Client: The target is a bacterial HIT family protein: MVSDETGNRACGICSIIERIRGGTFLDCVAELPRSWLTLGDAQFYRGYCVLLAKRHVTELHAMPRGEAHELLDEILAVGRTLAEVLKPLKLNYECLGNQEPHVHWHIFPRYLDDPMRFVPVWQRPEAERKVPLEYSVRAGLIAAIRSGLIRRIPTTRIG

My starting design is an 89-residue minibinder: GVELTKENAFPVLFYDKYIDEKTGKIKKALLFNIIYFEDGKLKFLTIQMNLGEKEKTIKAIEDLIKKYGDIFPDVKKELEEILEKLKNE

The predicted pose of the binder on its target:
Amino acid sequence: MVSDETGNRACGICSIIERIRGGTFLDCVAELPRSWLTLGDAQFYRGYCVLLAKRHVTELHAMPRGEAHELLDEILAVGRTLAEVLKPLKLNYECLGNQEPHVHWHIFPRYLDDPMRFVPVWQRPEAERKVPLEYSVRAGLIAAIRSGLIRRIPTTRIG
Amino acid sequence: GVELTKENAFPVLFYDKYIDEKTGKIKKALLFNIIYFEDGKLKFLTIQMNLGEKEKTIKAIEDLIKKYGDIFPDVKKELEEILEKLKNE
Repeated sequence: MVSDETGNRACGICSIIERIRGGTFLDCVAELPRSWLTLGDAQFYRGYCVLLAKRHVTELHAMPRGEAHELLDEILAVGRTLAEVLKPLKLNYECLGNQEPHVHWHIFPRYLDDPMRFVPVWQRPEAERKVPLEYSVRAGLIAAIRSGLIRRIPTTRIG
Repeated sequence: GVELTKENAFPVLFYDKYIDEKTGKIKKALLFNIIYFEDGKLKFLTIQMNLGEKEKTIKAIEDLIKKYGDIFPDVKKELEEILEKLKNE
């Protein structure tokens, strides 16, 4: 039996979604039709986002086909927004899930001034990745991403 | 510094809150951020306007329109709307 997201306390991402809906998760950027976009904690890669599928599924190929296509469209819209706002050298899109299987995507901007830009993000030690953004920088980044998403997906919700 | 253009910069205008160090009270602000590149590095310019200081905020908005309005016409439109409201209060 598959628990709905309100009853599945074993899933960390369902728990995050619960907190977003309750107004207690401060890193939420936007709600999209099939996903929640959040700001990730590893802001050494400035603009790093985590896109959370609303449906609790533990494999990408287990999503209903039409829903999976809509999710990909949302990922592409996020990518176009990050490219416009941040002008990274590259975006890395990672759907891994070894520790938290609920389908989610890490979207990491990669920049020319990073000498480790050619290797996976996870080769950088965790302590180096988890760099906080100054408050006004963080707020401006969230606002810029929201602006780009609203233009590309008019049904984007930010409140 | 670098000359900002539509091609090398992304502006955003938004409202936020801050704590006034003198009074400890939460105040409202209008923030203008420009995200831009300089020598391959991502940089941020932030201008914070305290909405409780009406005349200073009007002046700051007018200066932003003068300096950046032709570069960023969508932001110019937003700033002009805010300016009109402030002048009519």

Where do they meet?

Consultant: Three binder strands lie against target helices and loops. On the first, Phe10, Val12 and Phe14 cover the target's Glu84, Val85, Ala139, Gly140, Ala143 and Ala144, while Asp16 hydrogen-bonds to target Tyr135. Phe37 on the second strand, and Leu42 and Phe44 on the third, reach the target's Arg46, Leu86, Lys87 and Val137. All structures and outcomes here are computed, not measured.

Client: The first candidate changes the binder's phenylalanines 10 and 14 to tyrosine, phenylalanine 37 to lysine and methionine 49 to leucine. Might it bind more poorly?

Consultant: No, it is predicted to bind better and becomes the current lead. Both tyrosines preserve the ring packing, and Tyr10 adds a hydrogen bond to target Arg151. Lys37 trades packing for a hydrogen bond to the target's Lys87 backbone. Loop position 49 has no lasting contact either way. No single replacement can take the credit.

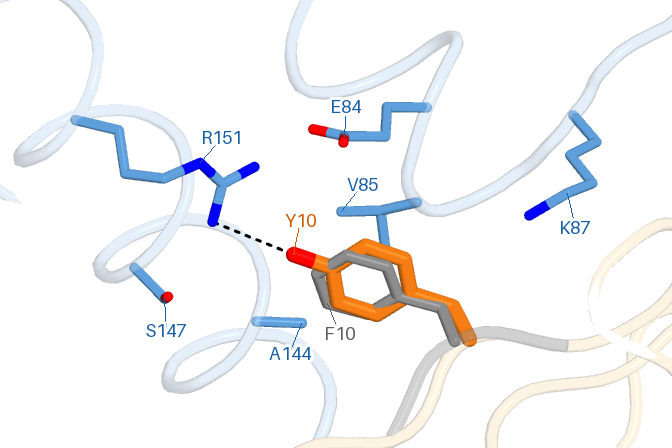
Phenylalanine 10 (gray) to tyrosine (orange), with target residues including Glu84, Val85 and Arg151 in blue. Only one of the repeated predictions is pictured each time, with dashes for its possible hydrogen bonds; a bond that most other predictions lack is treated as absent in the text.

Client: I'm tempted to drop leucine 42 to isoleucine. Would I miss a better binder?

Consultant: No, predicted binding declines. Leu42 rests against target Arg46, Leu86 and Tyr111, and its backbone hydrogen-bonds to that arginine. The candidate has no reliable placement. Isoleucine branches closer to the backbone, which may fit less well in this lead.

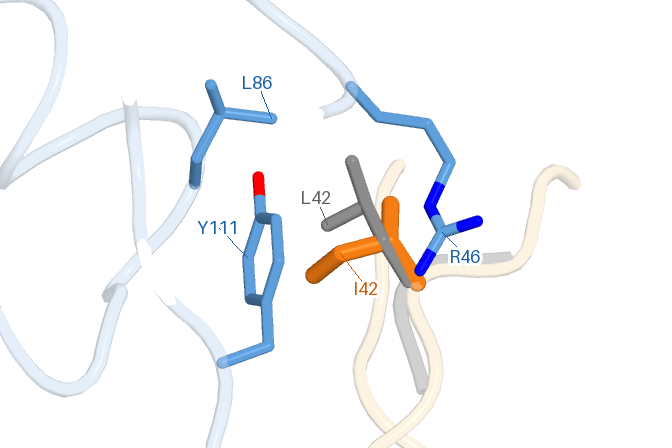
Leucine 42 to isoleucine, beside target Arg46, Leu86 and Tyr111.

Client: Sort lysine 6 to arginine plus tyrosine 14 to threonine: stronger, weaker or unchanged?

Consultant: Much weaker, by prediction, with no dependable docking. Lys6, in a loop, only grazes target Lys87, whereas Tyr14 covers target Ala139, Gly140 and Ala143. Such small residues offer a flat bed for a ring, so losing it is the likelier cause.

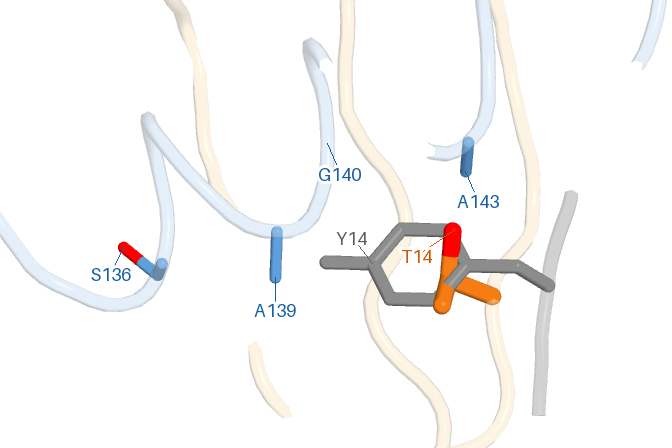
Tyrosine 14 to threonine, beside target Ala139, Gly140 and Ala143.

Client: Does phenylalanine 44 to leucine give the target a stronger partner?

Consultant: No, a far weaker one is expected. Phe44 leans on target Val137, and with leucine the binder's position becomes uncertain. Both are hydrophobic, so the ring's size or shape probably matters.

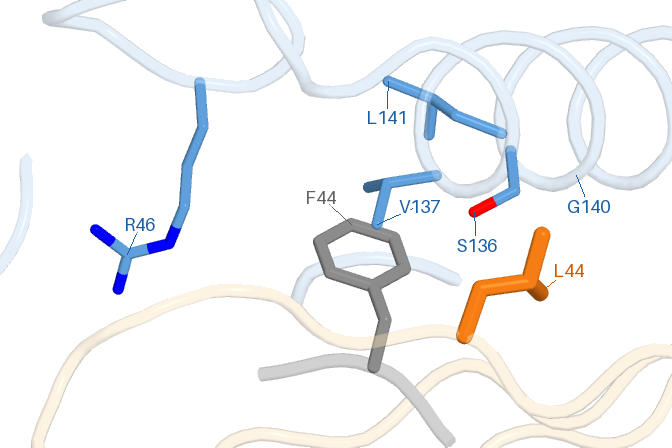
Phenylalanine 44 to leucine, near target Arg46, Val137 and Leu141.

Client: With tyrosine 10 to lysine and lysine 37 to phenylalanine, binding stays about equal. True or false?

Consultant: False; modelled binding is far worse, and no clear arrangement emerges. The candidate gives up the ring against target Glu84, Val85 and Ala144, along with the groups bonding to target Arg151 and Lys87. The starting design accommodates Phe37, which points suspicion at Lys10.

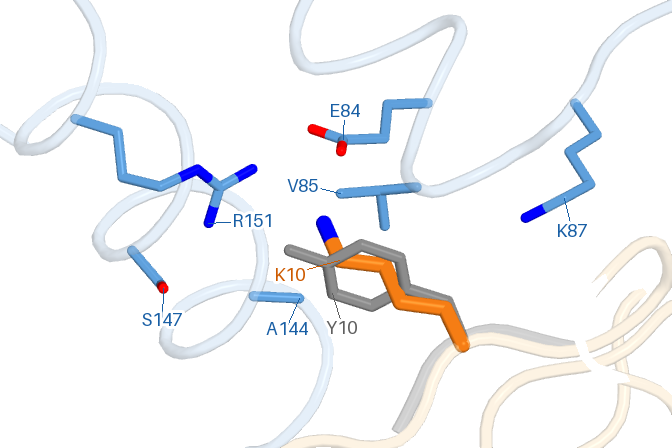
Tyrosine 10 to lysine, overlaid on the earlier pose near target Glu84, Val85 and Ala144.

Client: Leucine 42 to alanine: keep or toss?

Consultant: Toss; predicted binding falls sharply, leaving no trustworthy complex. A methyl group is probably too short to fill leucine's place among target Arg46, Leu86 and Tyr111.

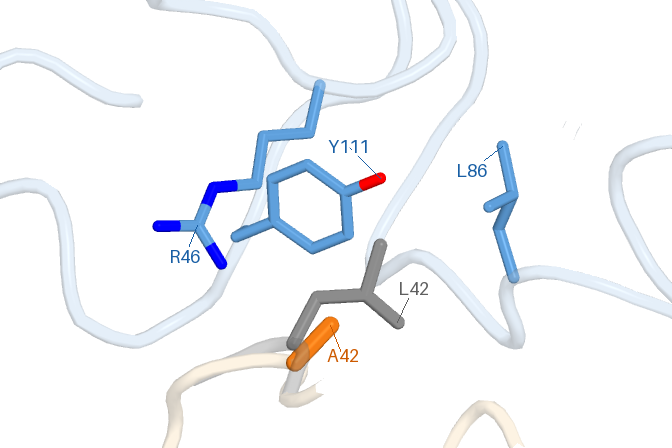
Leucine 42 to alanine, overlaid on the earlier pose beside target Arg46, Leu86 and Tyr111.

Client: Might alanine 9 to methionine weaken binding?

Consultant: Yes, much poorer binding is expected. Ala9, on the first strand, merely brushes target Lys87, and the candidate cannot be placed reliably. So slight a contact doesn't explain the loss.

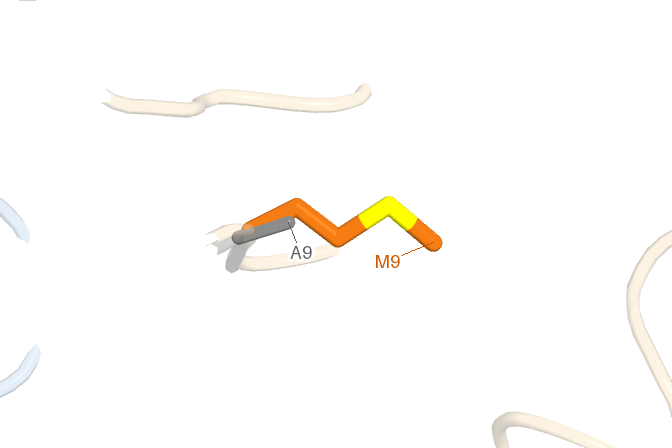
Alanine 9 to methionine, with no target residue close enough to draw.

Client: Would skipping asparagine 33 to arginine with lysine 66 to glutamate mean missing a better binder?

Consultant: No, skip it; computed binding drops steeply and the docking is unresolved. Asn33, on the second strand, sits against target Gly140, while Lys66, in the binder's helix, has no persistent contact. A charged arginine may suit that nonpolar spot poorly, though either replacement could contribute.

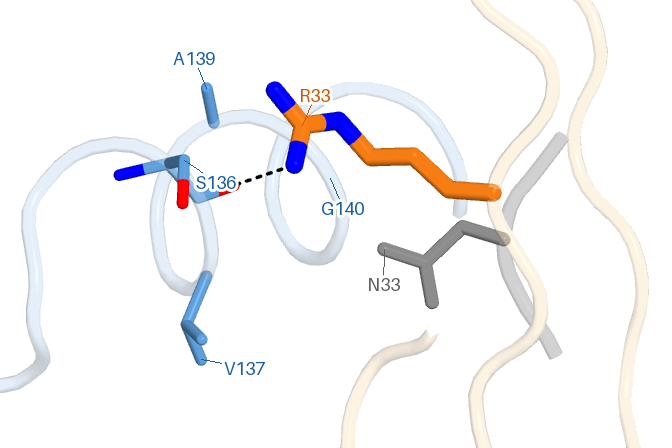
Asparagine 33 to arginine, near target Ser136, Val137 and Gly140.

Client: Which bin for asparagine 33 to methionine: stronger, weaker or unchanged?

Consultant: Far stronger in the predictions, making it the current lead. Met33 retains target Gly140 and also reaches Val137, so a flexible nonpolar chain seems to suit this helix face. Elsewhere, binder Tyr14 hydrogen-bonds to the target's Ser136 backbone, and binder Gly40 forms a backbone-to-backbone hydrogen bond with target Asp113. Binder Lys41 also approaches target Arg46, a possible repulsion.

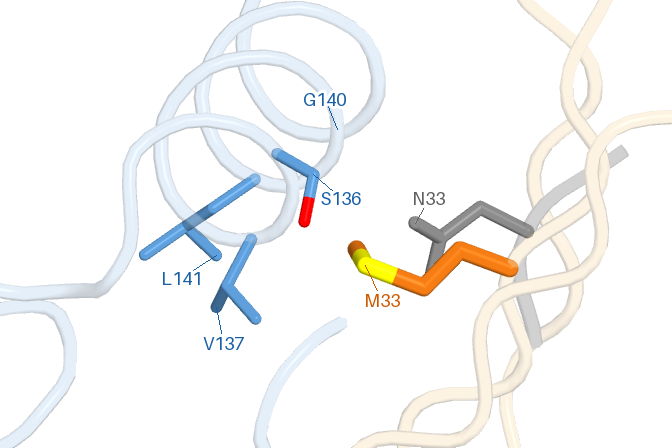
Asparagine 33 to methionine, beside target Val137, Gly140 and Leu141.

Client: Do aspartate 16 to tyrosine and glycine 40 to isoleucine make a stronger partner?

Consultant: No, a much weaker one is predicted, without a settled position. In the current lead, Asp16 touches target Tyr135 and Gly40 bonds to target Asp113. Glycine permits loop shapes that isoleucine resists, which may matter, but the two effects aren't separated.

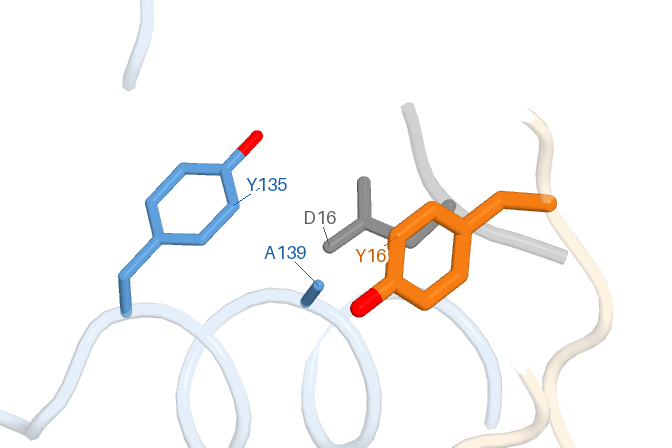
Aspartate 16 to tyrosine, overlaid on the earlier pose near target Tyr135 and Ala139.

Client: Alanine 9 to tyrosine binds about as well as the current lead. True or false?

Consultant: False; it is expected to bind worse. Tyr9 turns a glancing contact with target Lys87 into a hydrogen bond through its own backbone, but binder Gly40 loses its bond to target Asp113. As with methionine, extra bulk here may shift the binder.

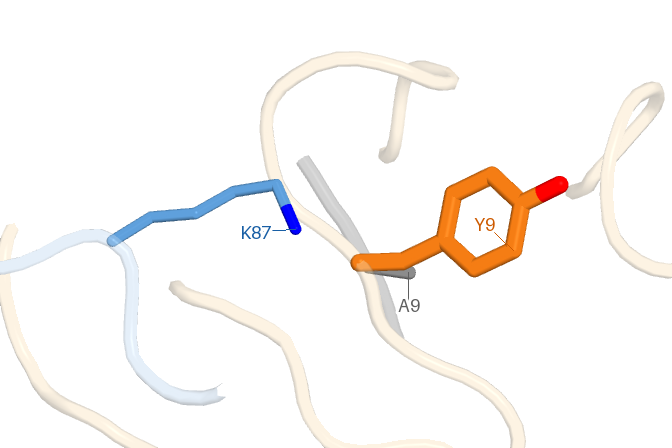
Alanine 9 to tyrosine, beside target Lys87.

Client: Glutamate 7 to lysine, tyrosine 10 to glutamine, tyrosine 14 to asparagine and lysine 37 to asparagine: keep or toss?

Consultant: Toss; modelled binding is far worse, with no convincing placement. Glu7, in a loop, only skims target Lys87, whose backbone bonds to binder Lys37. Removing both rings from the target's helices probably costs most, though the blame can't be divided.

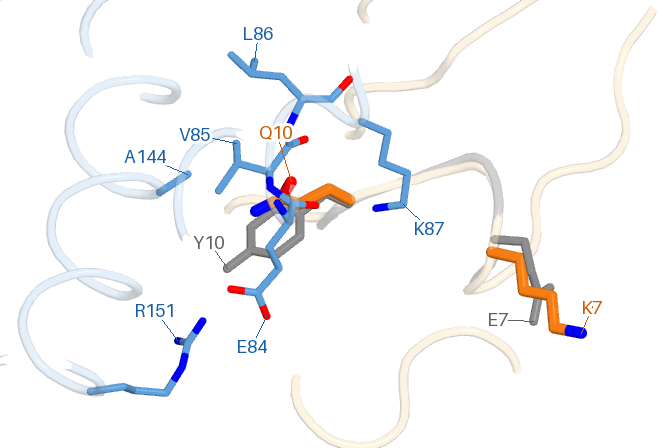
Tyrosine 10 to glutamine and glutamate 7 to lysine, overlaid on the earlier pose near target Glu84, Val85 and Lys87.

Client: Might tyrosine 10 to arginine alone bind more poorly?

Consultant: Yes, far poorer binding is predicted. In the current lead, Tyr10 lies against target Glu84, Val85 and Ala144, now without the Arg151 bond. Arginine yields no reliable complex despite the nearby glutamate, suggesting that this spot favors ring packing over positive charge.

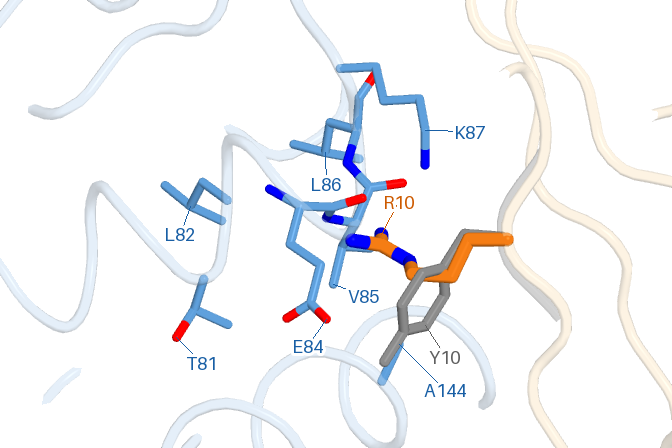
Tyrosine 10 to arginine, overlaid on the earlier pose near target Glu84, Val85 and Ala144.

Client: If I drop leucine 42 to aspartate, do I miss an improvement?

Consultant: No, computed binding declines greatly, and the placement is uncertain. Aspartate might seem a match for target Arg46, but leucine also contacts target Leu86 and Tyr111, where burying a short, charged group is probably costly.

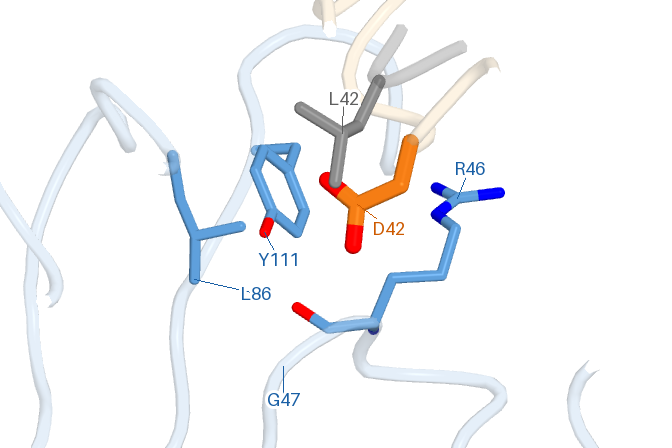
Leucine 42 to aspartate, overlaid on the earlier pose beside target Arg46, Leu86 and Tyr111.

Client: Sort leucine 31 to lysine with leucine 42 to isoleucine: stronger, weaker or unchanged?

Consultant: Stronger, by prediction, so it becomes the current lead. Ile42 keeps leucine's packing partners and restores the backbone hydrogen bond to target Arg46, which the preceding lead lacks. Binder Thr46 replaces Tyr14 in bonding to target Ser136, and binder Lys41 no longer crowds the arginine's charge. Position 31, on the second strand, has no stable contact before or after. Since isoleucine alone fares worse in the earlier lead, its effect may depend on Lys31, Met33 or both.

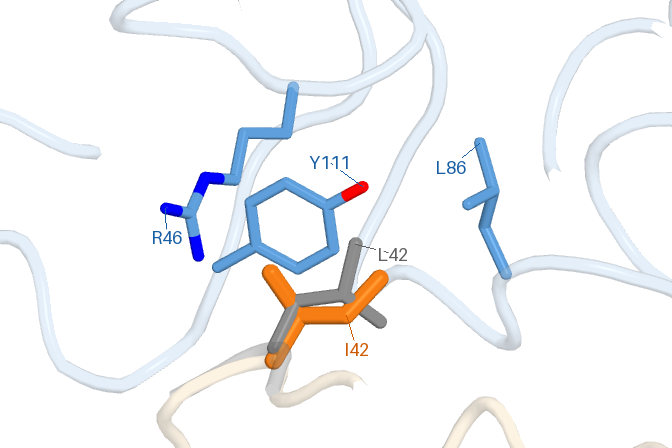
Leucine 42 to isoleucine, among target Arg46, Leu86 and Tyr111.

Client: Which design is best overall?

Consultant: That candidate, which has a confidently modelled interface and far better predicted binding than the start. It carries Tyr10, Tyr14, Lys31, Met33, Lys37, Ile42 and Leu49: GVELTKENAYPVLYYDKYIDEKTGKIKKALKFMIIYKEDGKIKFLTIQLNLGEKEKTIKAIEDLIKKYGDIFPDVKKELEEILEKLKNE

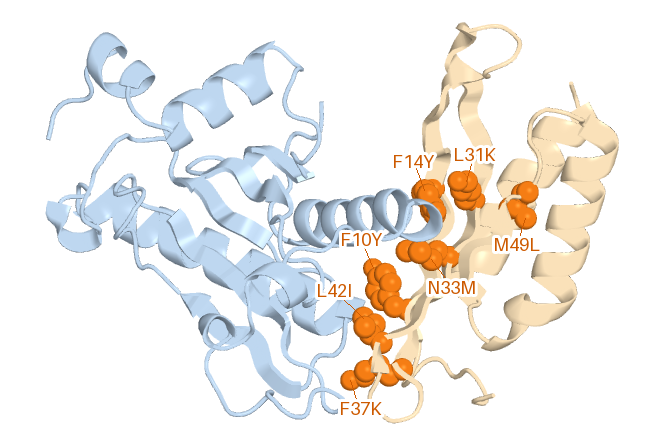
The final complex, with the target pale blue, the binder pale orange and side chains differing from the start as orange spheres.

Client: What does this target want from a binder?

Consultant: The predictions favor a largely nonpolar sheet face: aromatic rings at binder positions 10, 14 and 44, with Val12 alongside, and methionine at 33, the clearest single gain, against target Val137, Gly140 and Leu141. Binder position 42 suits leucine or, depending on context, isoleucine. Around these, binder Lys37, Gly40 and Thr46 hydrogen-bond to the target's backbone. The predictions disfavor charge at 10 or 42, smaller side chains at 42 or 44, and bulk at 9. Small polar residues at 14, arginine at 33 and replacing Gly40 also look risky, though that evidence comes only from combined replacements.